# Reshaping a minibinder interface against a CHRD domain-containing protein

The starting design is a 63-residue, three-helix minibinder that rests its first and third helices against a CHRD domain-containing protein from Rhodohalobacter.

Target sequence: MSINRNQKQGRSDMKSYVITIILFVACFANVEAQQKHSVIMTGLDVVPDVHTPASGGGEAWVESDTLYVRLKFENLQAPYYTSNIHYGEEGENGNPIYKLTPSLSEDHLSGTFDPENNKFALSDAMKEAFENGNLYITIASEQHQRGELRGQIDGF

Starting binder: MTDRQWEKVQEFFLKLGDRAQAGRLTARELRAELRALDLDDFSDEEREQFYRNVREQAALLLG

Backbone model:
Amino acid sequence: MSINRNQKQGRSDMKSYVITIILFVACFANVEAQQKHSVIMTGLDVVPDVHTPASGGGEAWVESDTLYVRLKFENLQAPYYTSNIHYGEEGENGNPIYKLTPSLSEDHLSGTFDPENNKFALSDAMKEAFENGNLYITIASEQHQRGELRGQIDGF
Amino acid sequence: MTDRQWEKVQEFFLKLGDRAQAGRLTARELRAELRALDLDDFSDEEREQFYRNVREQAALLLG
């Protein structure tokens, strides 16, 4: 008994079309998107919190087991002191892991971090910390030497 | 913790990070850095917490 001639005809054309689409999608599905984590830096995120007009932010991402950081900050209450990457959850303080290197404005109250000068090879454990949002950045000034700005490296 | 103690701790951990980046952080090098560090101005509780933090951070850097 002939069951479905239109279905056979339509399925043959649809199979060719679907195979083409599947192959196209599969090619793009094998390209891993570069995941960039946002960094939003405020004094309110420092522990204990810091009341400051300063702000900062940017992004961090991993390529070939290397963490890259691009940041900008402005309006520190005193000249720049240091900036570090730390391990820790929001609301907790951790020890510094890596020191960041800025390009500073003339008054040292603003600056940028270029990823070419701020790159760090990561162990497997550090990659896991990055993926889980357990890394954070501090920017300290001479008035706030333990930190004026803080931001988690989030997966938003 | 005093500012002097805090700075000593910051400098120590950043040195570990620098050595890890250079591919030169081993158990032997970690012990050498620990022996060079003067912790006489730390309480027993501060010293125990410091050693726990060192162990944890070494695992991050080397794992």

Below, residues numbered up to 63 are the binder's, and higher numbers are the target's. On helix 1, Leu14 nestles among the target's Asn84, Pro96, Tyr98 and Lys99. Gln21 lies against Tyr98, Phe120 and Ala121, while Asp3 forms a salt bridge with Arg146. On helix 3, Leu60 meets Tyr87, Ala125 and Met126, and Leu61 leans on Tyr98.

All structures and binding changes here are computed predictions, not measurements. Each mutant is built from and compared with the best design so far, called the baseline.

## The target's Asn95 loop and its neighbors

The first mutant changes Trp6 to Tyr, Gln10 to Ser and Asn53 to Asp. Trp6 rests on the target's Arg146 and Gln10 on Pro96, while Asn53 grazes Asn95. Introduced together, these substitutions are a predicted improvement for binding. Tyr6 and Ser10 keep the same partners, and Asp53 gains a hydrogen bond to Asn95, although Phe13 leaves Pro96. A carboxylate is a good acceptor for an amide's hydrogens, which may contribute, but no substitution is tested alone. All three enter the baseline.

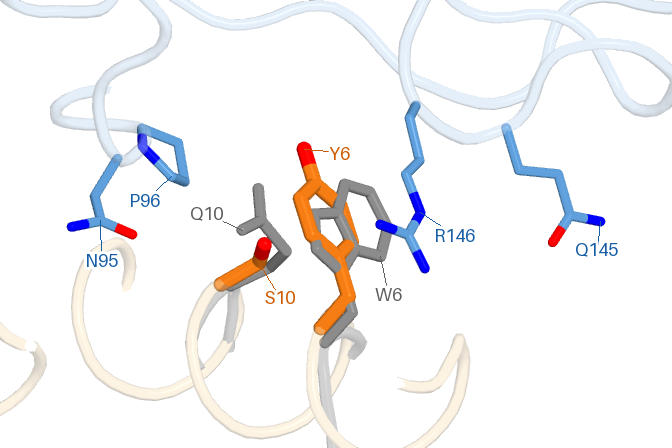
Gln10 to Ser and Trp6 to Tyr near target Asn95, Pro96 and Arg146, with old side chains gray, new ones orange and target residues blue. Dashes in these pictures mark polar contacts in a single prediction; a bond that most other predictions lack is treated as absent in the text.

Next come Leu14 to Asn, Gly17 to Arg, Asp53 to Thr and Glu56 to Ile. Leu14 occupies the patch around Pro96 and Tyr98, Gly17 skims Ile97 and Tyr98, Asp53 bonds to Asn95, and Glu56 lies on Tyr87. In the prediction, this set seems to hurt binding badly. No reliable bound arrangement emerges, so new contacts cannot be read. Lost nonpolar packing at 14 and crowding at 17 are plausible causes.

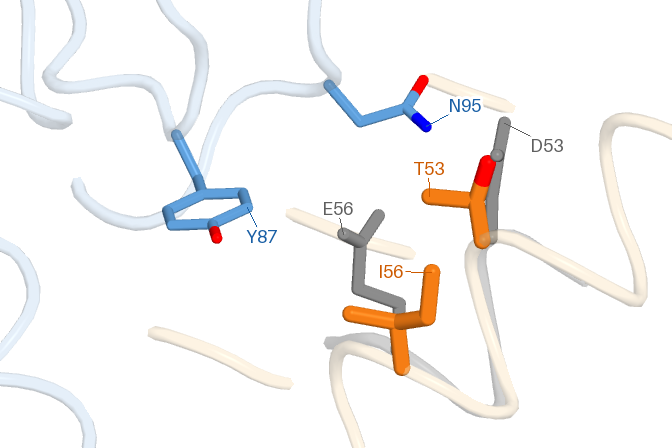
Glu56 to Ile and Asp53 to Thr, overlaid on the baseline pose beside target Tyr87 and Asn95.

Another mutant combines Leu30 to Ile, Glu56 to Gln, Gln57 to Met and Ala58 to Gly. Glu56 contacts Tyr87 and Gln57 hydrogen-bonds to the Pro96 backbone; the others have no lasting target partner. When modeled, the combination appears to enhance binding. Gln56 stays on Tyr87, Met57 settles against Asn95 and Ile97, and Leu61 reaches Met126. This added packing may outweigh the lost Pro96 contacts at 10 and 57 and Gln21's lost hydrogen bond to Tyr98. All four substitutions are carried forward.

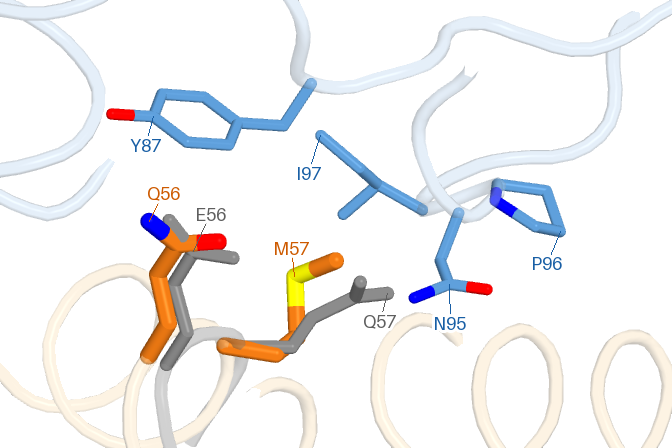
Gln57 to Met and Glu56 to Gln beside target Tyr87, Asn95, Pro96 and Ile97.

## Around the target's Tyr98 strand and Arg146

Thr2 to Ser and Asp3 to Gln now accompany Phe13 to Leu and Leu61 to Gln. Thr2 brushes Arg146, Asp3 pairs with its charge, Phe13 covers Asn95, and Leu61 spans Tyr98 and Met126. The predicted consequence is weakened binding. Ser2's backbone hydrogen-bonds to Arg146, Gln3 to Gln145 and Arg146, and Gln61 to Tyr98, while Leu13 stays on Asn95. These bonds may not repay the loss of the salt bridge and of Leu61's nonpolar contact with Met126.

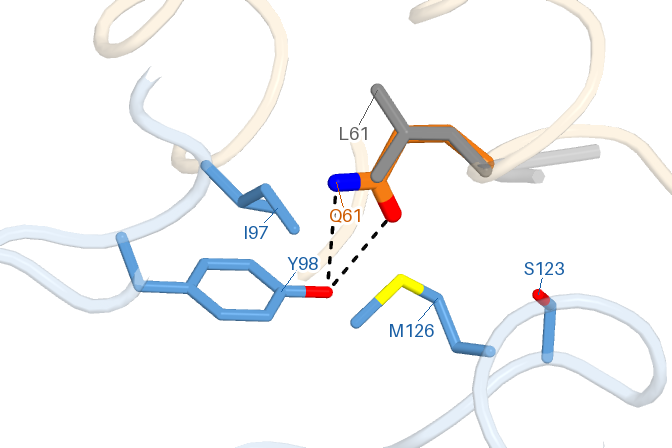
Leu61 to Gln among target Ile97, Tyr98, Ser123 and Met126.

Consider Asp3 to Glu, Gly17 to Ser, Asp53 to Asn and Gly63 to Asn. The aspartates engage Arg146 and Asn95, while Gly17 lightly meets Ile97 and Tyr98, and Gly63 the stretch from Ser123 to Ala125. Predicted binding is far worse than the baseline's. Glu3 keeps the salt bridge and Asn63 remains peripheral, but Asn53 loses the hydrogen bond. Ser17 bonds to the Ile97 backbone, while Leu14 leaves Asn84 and Leu61 leaves Tyr98. Even a small side chain at 17 may disturb nearby packing.

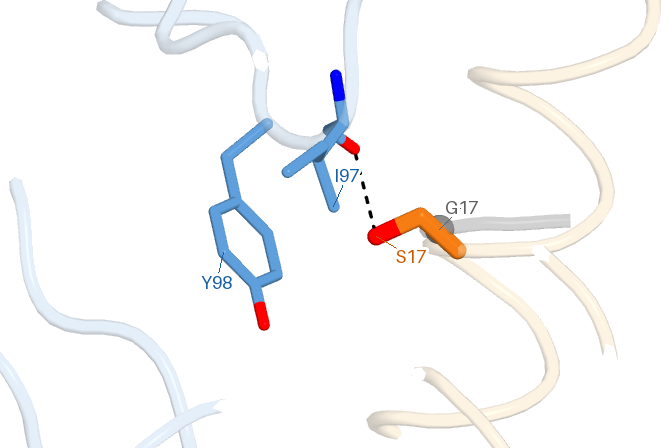
Gly17 to Ser facing target Ile97 and Tyr98.

The next substitutions are Thr2 to Ile, Tyr6 to Phe, Leu14 to Ser and Gln21 to Glu. Thr2 and Tyr6 sit by Arg146, Leu14 and Gln21 both contact Tyr98, and Gln21 also bonds to the Ala121 backbone. The changes leave a much weaker predicted binder, with no dependable placement on the target. Serine offers little of leucine's nonpolar surface, and charged glutamate cannot donate hydrogen bonds as glutamine does; either could matter.

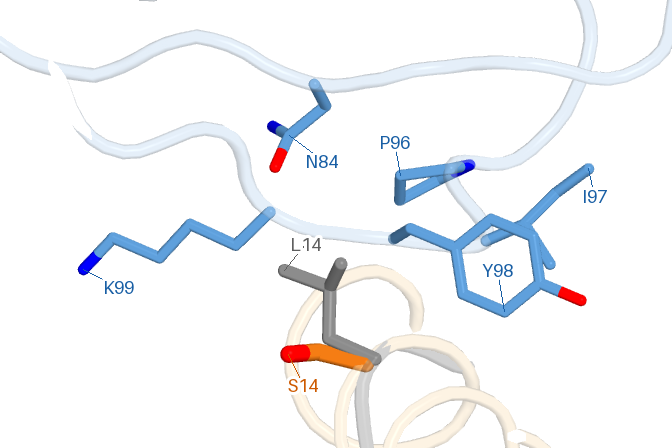
Leu14 to Ser, superimposed on the baseline pose near target Asn84, Pro96, Tyr98 and Lys99.

Tyr6 to Leu, Leu14 to His and Gln56 to Lys alter residues resting on Arg146, the Pro96 and Tyr98 patch, and Tyr87, respectively. Introduced into the baseline, they are a large setback for predicted binding. Leu6 and Lys56 keep their partners. His14 hydrogen-bonds to Asn84 and touches Pro96 but gives up Tyr98 and Lys99, suggesting that a flat, polar ring fits here less well than leucine.

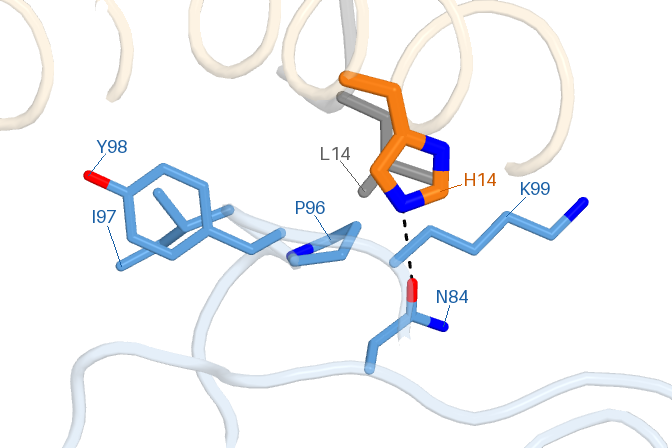
Leu14 to His among target Asn84, Pro96, Tyr98 and Lys99.

## The flanking loops and the binder's outer surface

This mutant carries Tyr6 to Ser, Phe13 to Met, Gln56 to Glu and Met57 to Leu. Beforehand, Tyr6 lies on Arg146, Phe13 on Asn95, Gln56 on Tyr87, and Met57 on Asn95 and Ile97. The set seems to hurt modeled binding severely. Met13 and Glu56 hold their contacts, but Ser6 hardly reaches Arg146 and Leu57 keeps only Ile97. Met1 also loses its backbone bond to Arg146, and Leu61 leaves Met126. Thinner contact at both ends of the interface may be responsible.

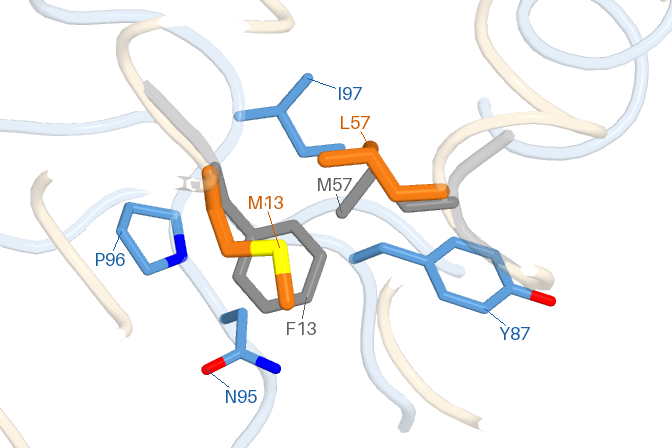
Phe13 to Met and Met57 to Leu near target Tyr87, Asn95, Pro96 and Ile97.

Glu7 to Ile, Ser10 to Ala and Gly63 to Ser replace residues that only brush Tyr81, Pro96 and the Ser123 stretch. Modeled together, they appear to impair binding. Ile7 stays marginal, Ala10 rests on Pro96, and Ser63 bonds to Ser123 and the Ala125 backbone. However, Leu61 loses Tyr98 and Met126. Hydrogen bonds at a chain end compete with water and may be poor compensation for that packing.

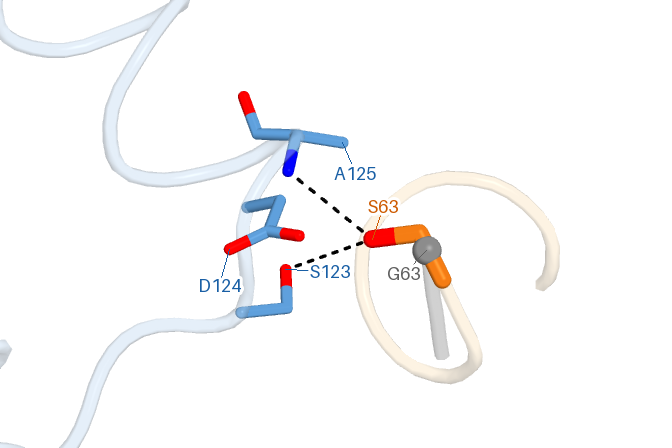
Gly63 to Ser beside target Ser123, Asp124 and Ala125.

Arg4 to Asp, Glu11 to Asp, Arg19 to Leu and Glu33 to Arg change positions on helices 1 and 2 with no persistent target contact. The computed consequence is roughly preserved binding, and the baseline stays. The new residues also remain clear of the target, which probably explains the tolerance. Met57 slips off Asn95, so that contact looks dispensable.

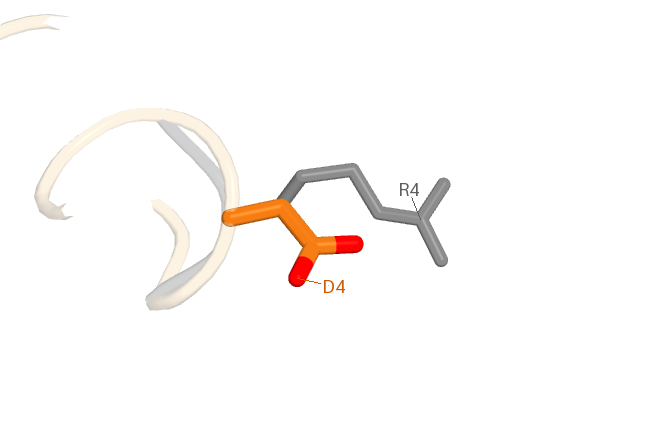
Arg4 to Asp, with no target residue near enough to draw.

Now take Glu7 to Arg, Phe13 to Trp and Ala59 to Met. Phe13 covers Asn95, while Glu7 and Ala59 graze Tyr81 and Ala125. Binding is predicted to fall far below the baseline's. Arg7 and Met59 add little, whereas Trp13 bonds to Asn95 and reaches Pro96. Meanwhile, Gln21 loses its bond to Ala121 and Leu61 leaves Tyr98. The larger ring may gain locally while shifting the rest of the interface.

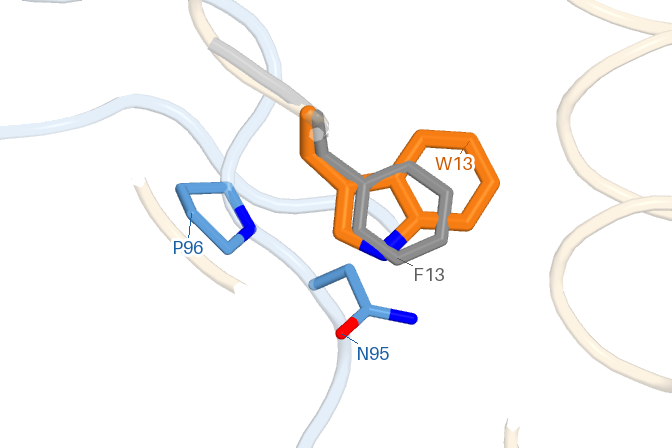
Phe13 to Trp against target Asn95 and Pro96.

## The central patch and the binder's two ends

Asp3 to Gly, Glu7 to Ala and Leu14 to Met involve the Arg146 salt bridge, a faint Tyr81 contact and the central patch around Pro96 and Tyr98. They leave the design a far weaker binder in the prediction. The salt bridge and Met1's bond to Arg146 vanish, Ala7 has no partner, and Met14 retains only Pro96. Both the missing charge and the loss of leucine's branched shape may contribute.

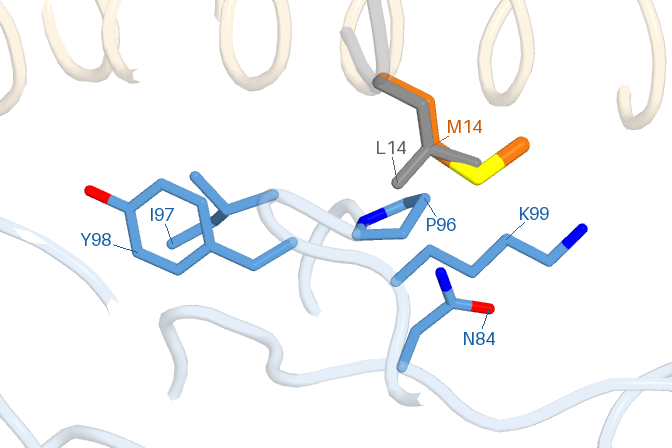
Leu14 to Met near target Asn84, Pro96, Tyr98 and Lys99.

The following mutant has Asp3 to Gln, Tyr6 to Trp, Asp53 to Tyr and Gly63 to Tyr. Asp3 and Tyr6 engage Arg146, Asp53 bonds to Asn95, and Gly63 skirts Ala125. Together, the substitutions are a major setback for computed binding. Trp6 stays on Arg146, but Gln3 trades the salt bridge for hydrogen bonds, and Tyr53 merely rests on Asn95. Tyr63 gains nothing, while Leu61 loses Tyr98 and Met126. Polar and packing losses probably add up.

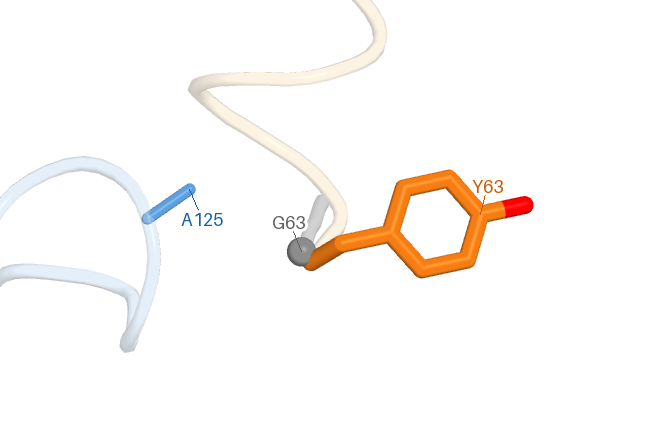
Gly63 to Tyr next to target Ala125.

Next are Tyr6 to Met, Leu60 to Met and Gly63 to Ser. Tyr6 contacts Arg146, Leu60 sits among Tyr87, Ala125 and Met126, and Gly63 hovers by Ser123. These seem to hurt predicted binding. Both methionines keep the old partners, and Ser63 again bonds to Ser123 and Ala125. Elsewhere some packing is gained, while losses include Met1's bond to Arg146 and Gln56's contact with Tyr87. The contacts give no clear explanation.

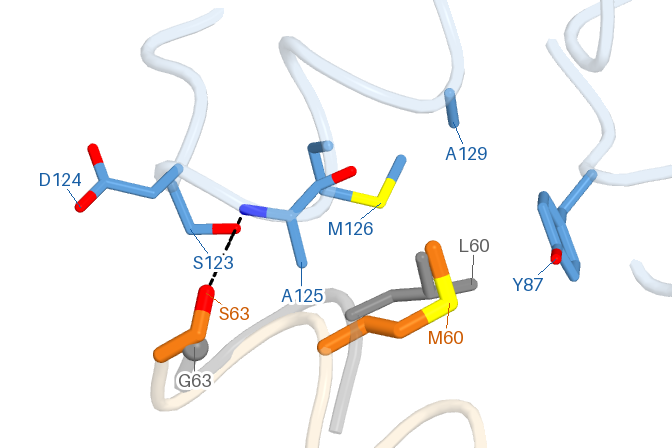
Leu60 to Met and Gly63 to Ser near target Tyr87, Ser123, Ala125 and Met126.

## Helices 1 and 3 across Ile97 and Tyr98

Phe13 to Gly, Gln21 to Ile and Asp53 to Gly come together. Phe13 and Asp53 both engage Asn95, and Gln21 lies along Tyr98, Phe120 and Ala121. As modeled, the mutant appears to impair binding greatly. The glycines scarcely reach the target, and Ile21 keeps Tyr98 and Phe120 but has no amide to bond with Ala121. Those losses are likely causes, and glycine may also loosen the helices.

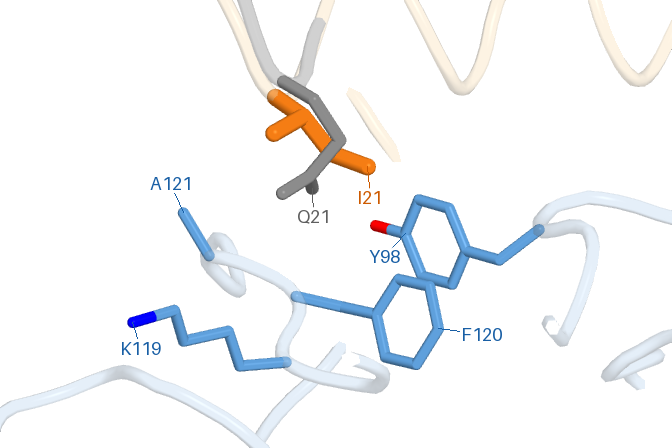
Gln21 to Ile beside target Tyr98, Lys119, Phe120 and Ala121.

Another combination is Leu14 to Ser, Gly17 to Thr, Gln56 to His and Met57 to Leu. Leu14 and Gly17 face the Tyr98 strand, Gln56 touches Tyr87, and Met57 spans Asn95 and Ile97. The expected consequence is sharply weakened binding. The complex is too uncertain to assign contacts, but shrinking position 14 while enlarging 17 could spoil the fit of helix 1.

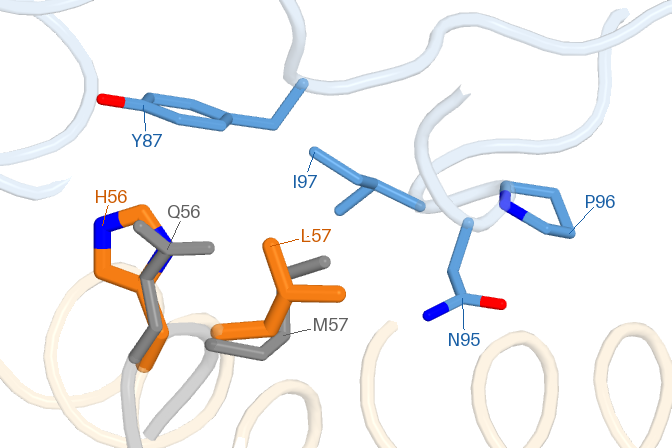
Met57 to Leu and Gln56 to His, placed on the baseline pose by target Tyr87, Asn95 and Ile97.

Asp3 to Glu, Leu14 to Val, Gln56 to Ser and Leu61 to Tyr make up the next mutant. Asp3 pairs with Arg146, Leu14 fills the central patch, Gln56 meets Tyr87, and Leu61 spans Tyr98 and Met126. Modeled binding is much worse than the baseline's. Glu3 preserves the salt bridge, but Val14 reaches only Pro96, Ser56 loses Tyr87, and Tyr61 exchanges Tyr98 for Ile97. Reduced coverage of the target's tyrosines is a plausible cause.

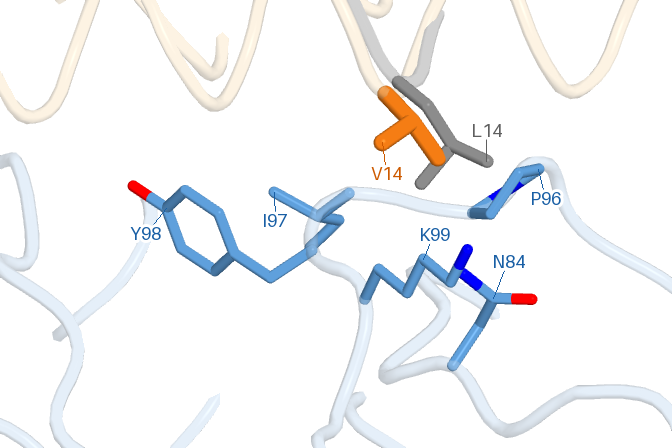
Leu14 to Val among target Asn84, Pro96, Tyr98 and Lys99.

## The whole interface

The best design is the third mutant, predicted to bind far better than the start. It carries Trp6 to Tyr, Gln10 to Ser, Leu30 to Ile, Asn53 to Asp, Glu56 to Gln, Gln57 to Met and Ala58 to Gly.

Final binder: MTDRQYEKVSEFFLKLGDRAQAGRLTAREIRAELRALDLDDFSDEEREQFYRDVRQMGALLLG

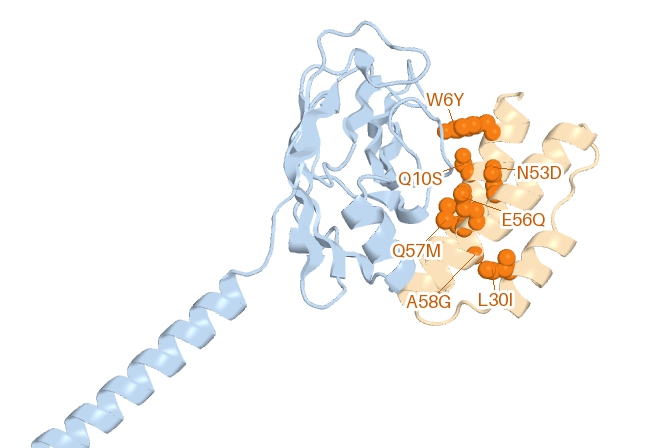
The final complex, with the target pale blue, the binder pale orange and side chains that differ from the start as orange spheres.

Because substitutions always come in groups, preferences at single positions are inferences. The most consistent is leucine at binder position 14, against the target's Asn84, Pro96, Tyr98 and Lys99. Every mutant replacing it, even with methionine or valine, has far worse predicted binding. The predictions also favor nonpolar side chains along helix 3: Met57 on Ile97, Leu60 among Tyr87, Ala125 and Met126, and Leu61 across Tyr98 and Met126.

Around this core, they favor Asp3 and an aromatic residue at 6 for the target's Arg146, Phe13 and Asp53 for Asn95, and the Gln21 amide for the Ala121 backbone. Position 56 appears to need enough length to reach Tyr87.

The predictions argue against adding side chains at Gly17 or Gly63, and against gaining hydrogen bonds at the expense of leucine packing. Positions 4, 11, 19 and 33, which stay clear of the target, appear to tolerate change.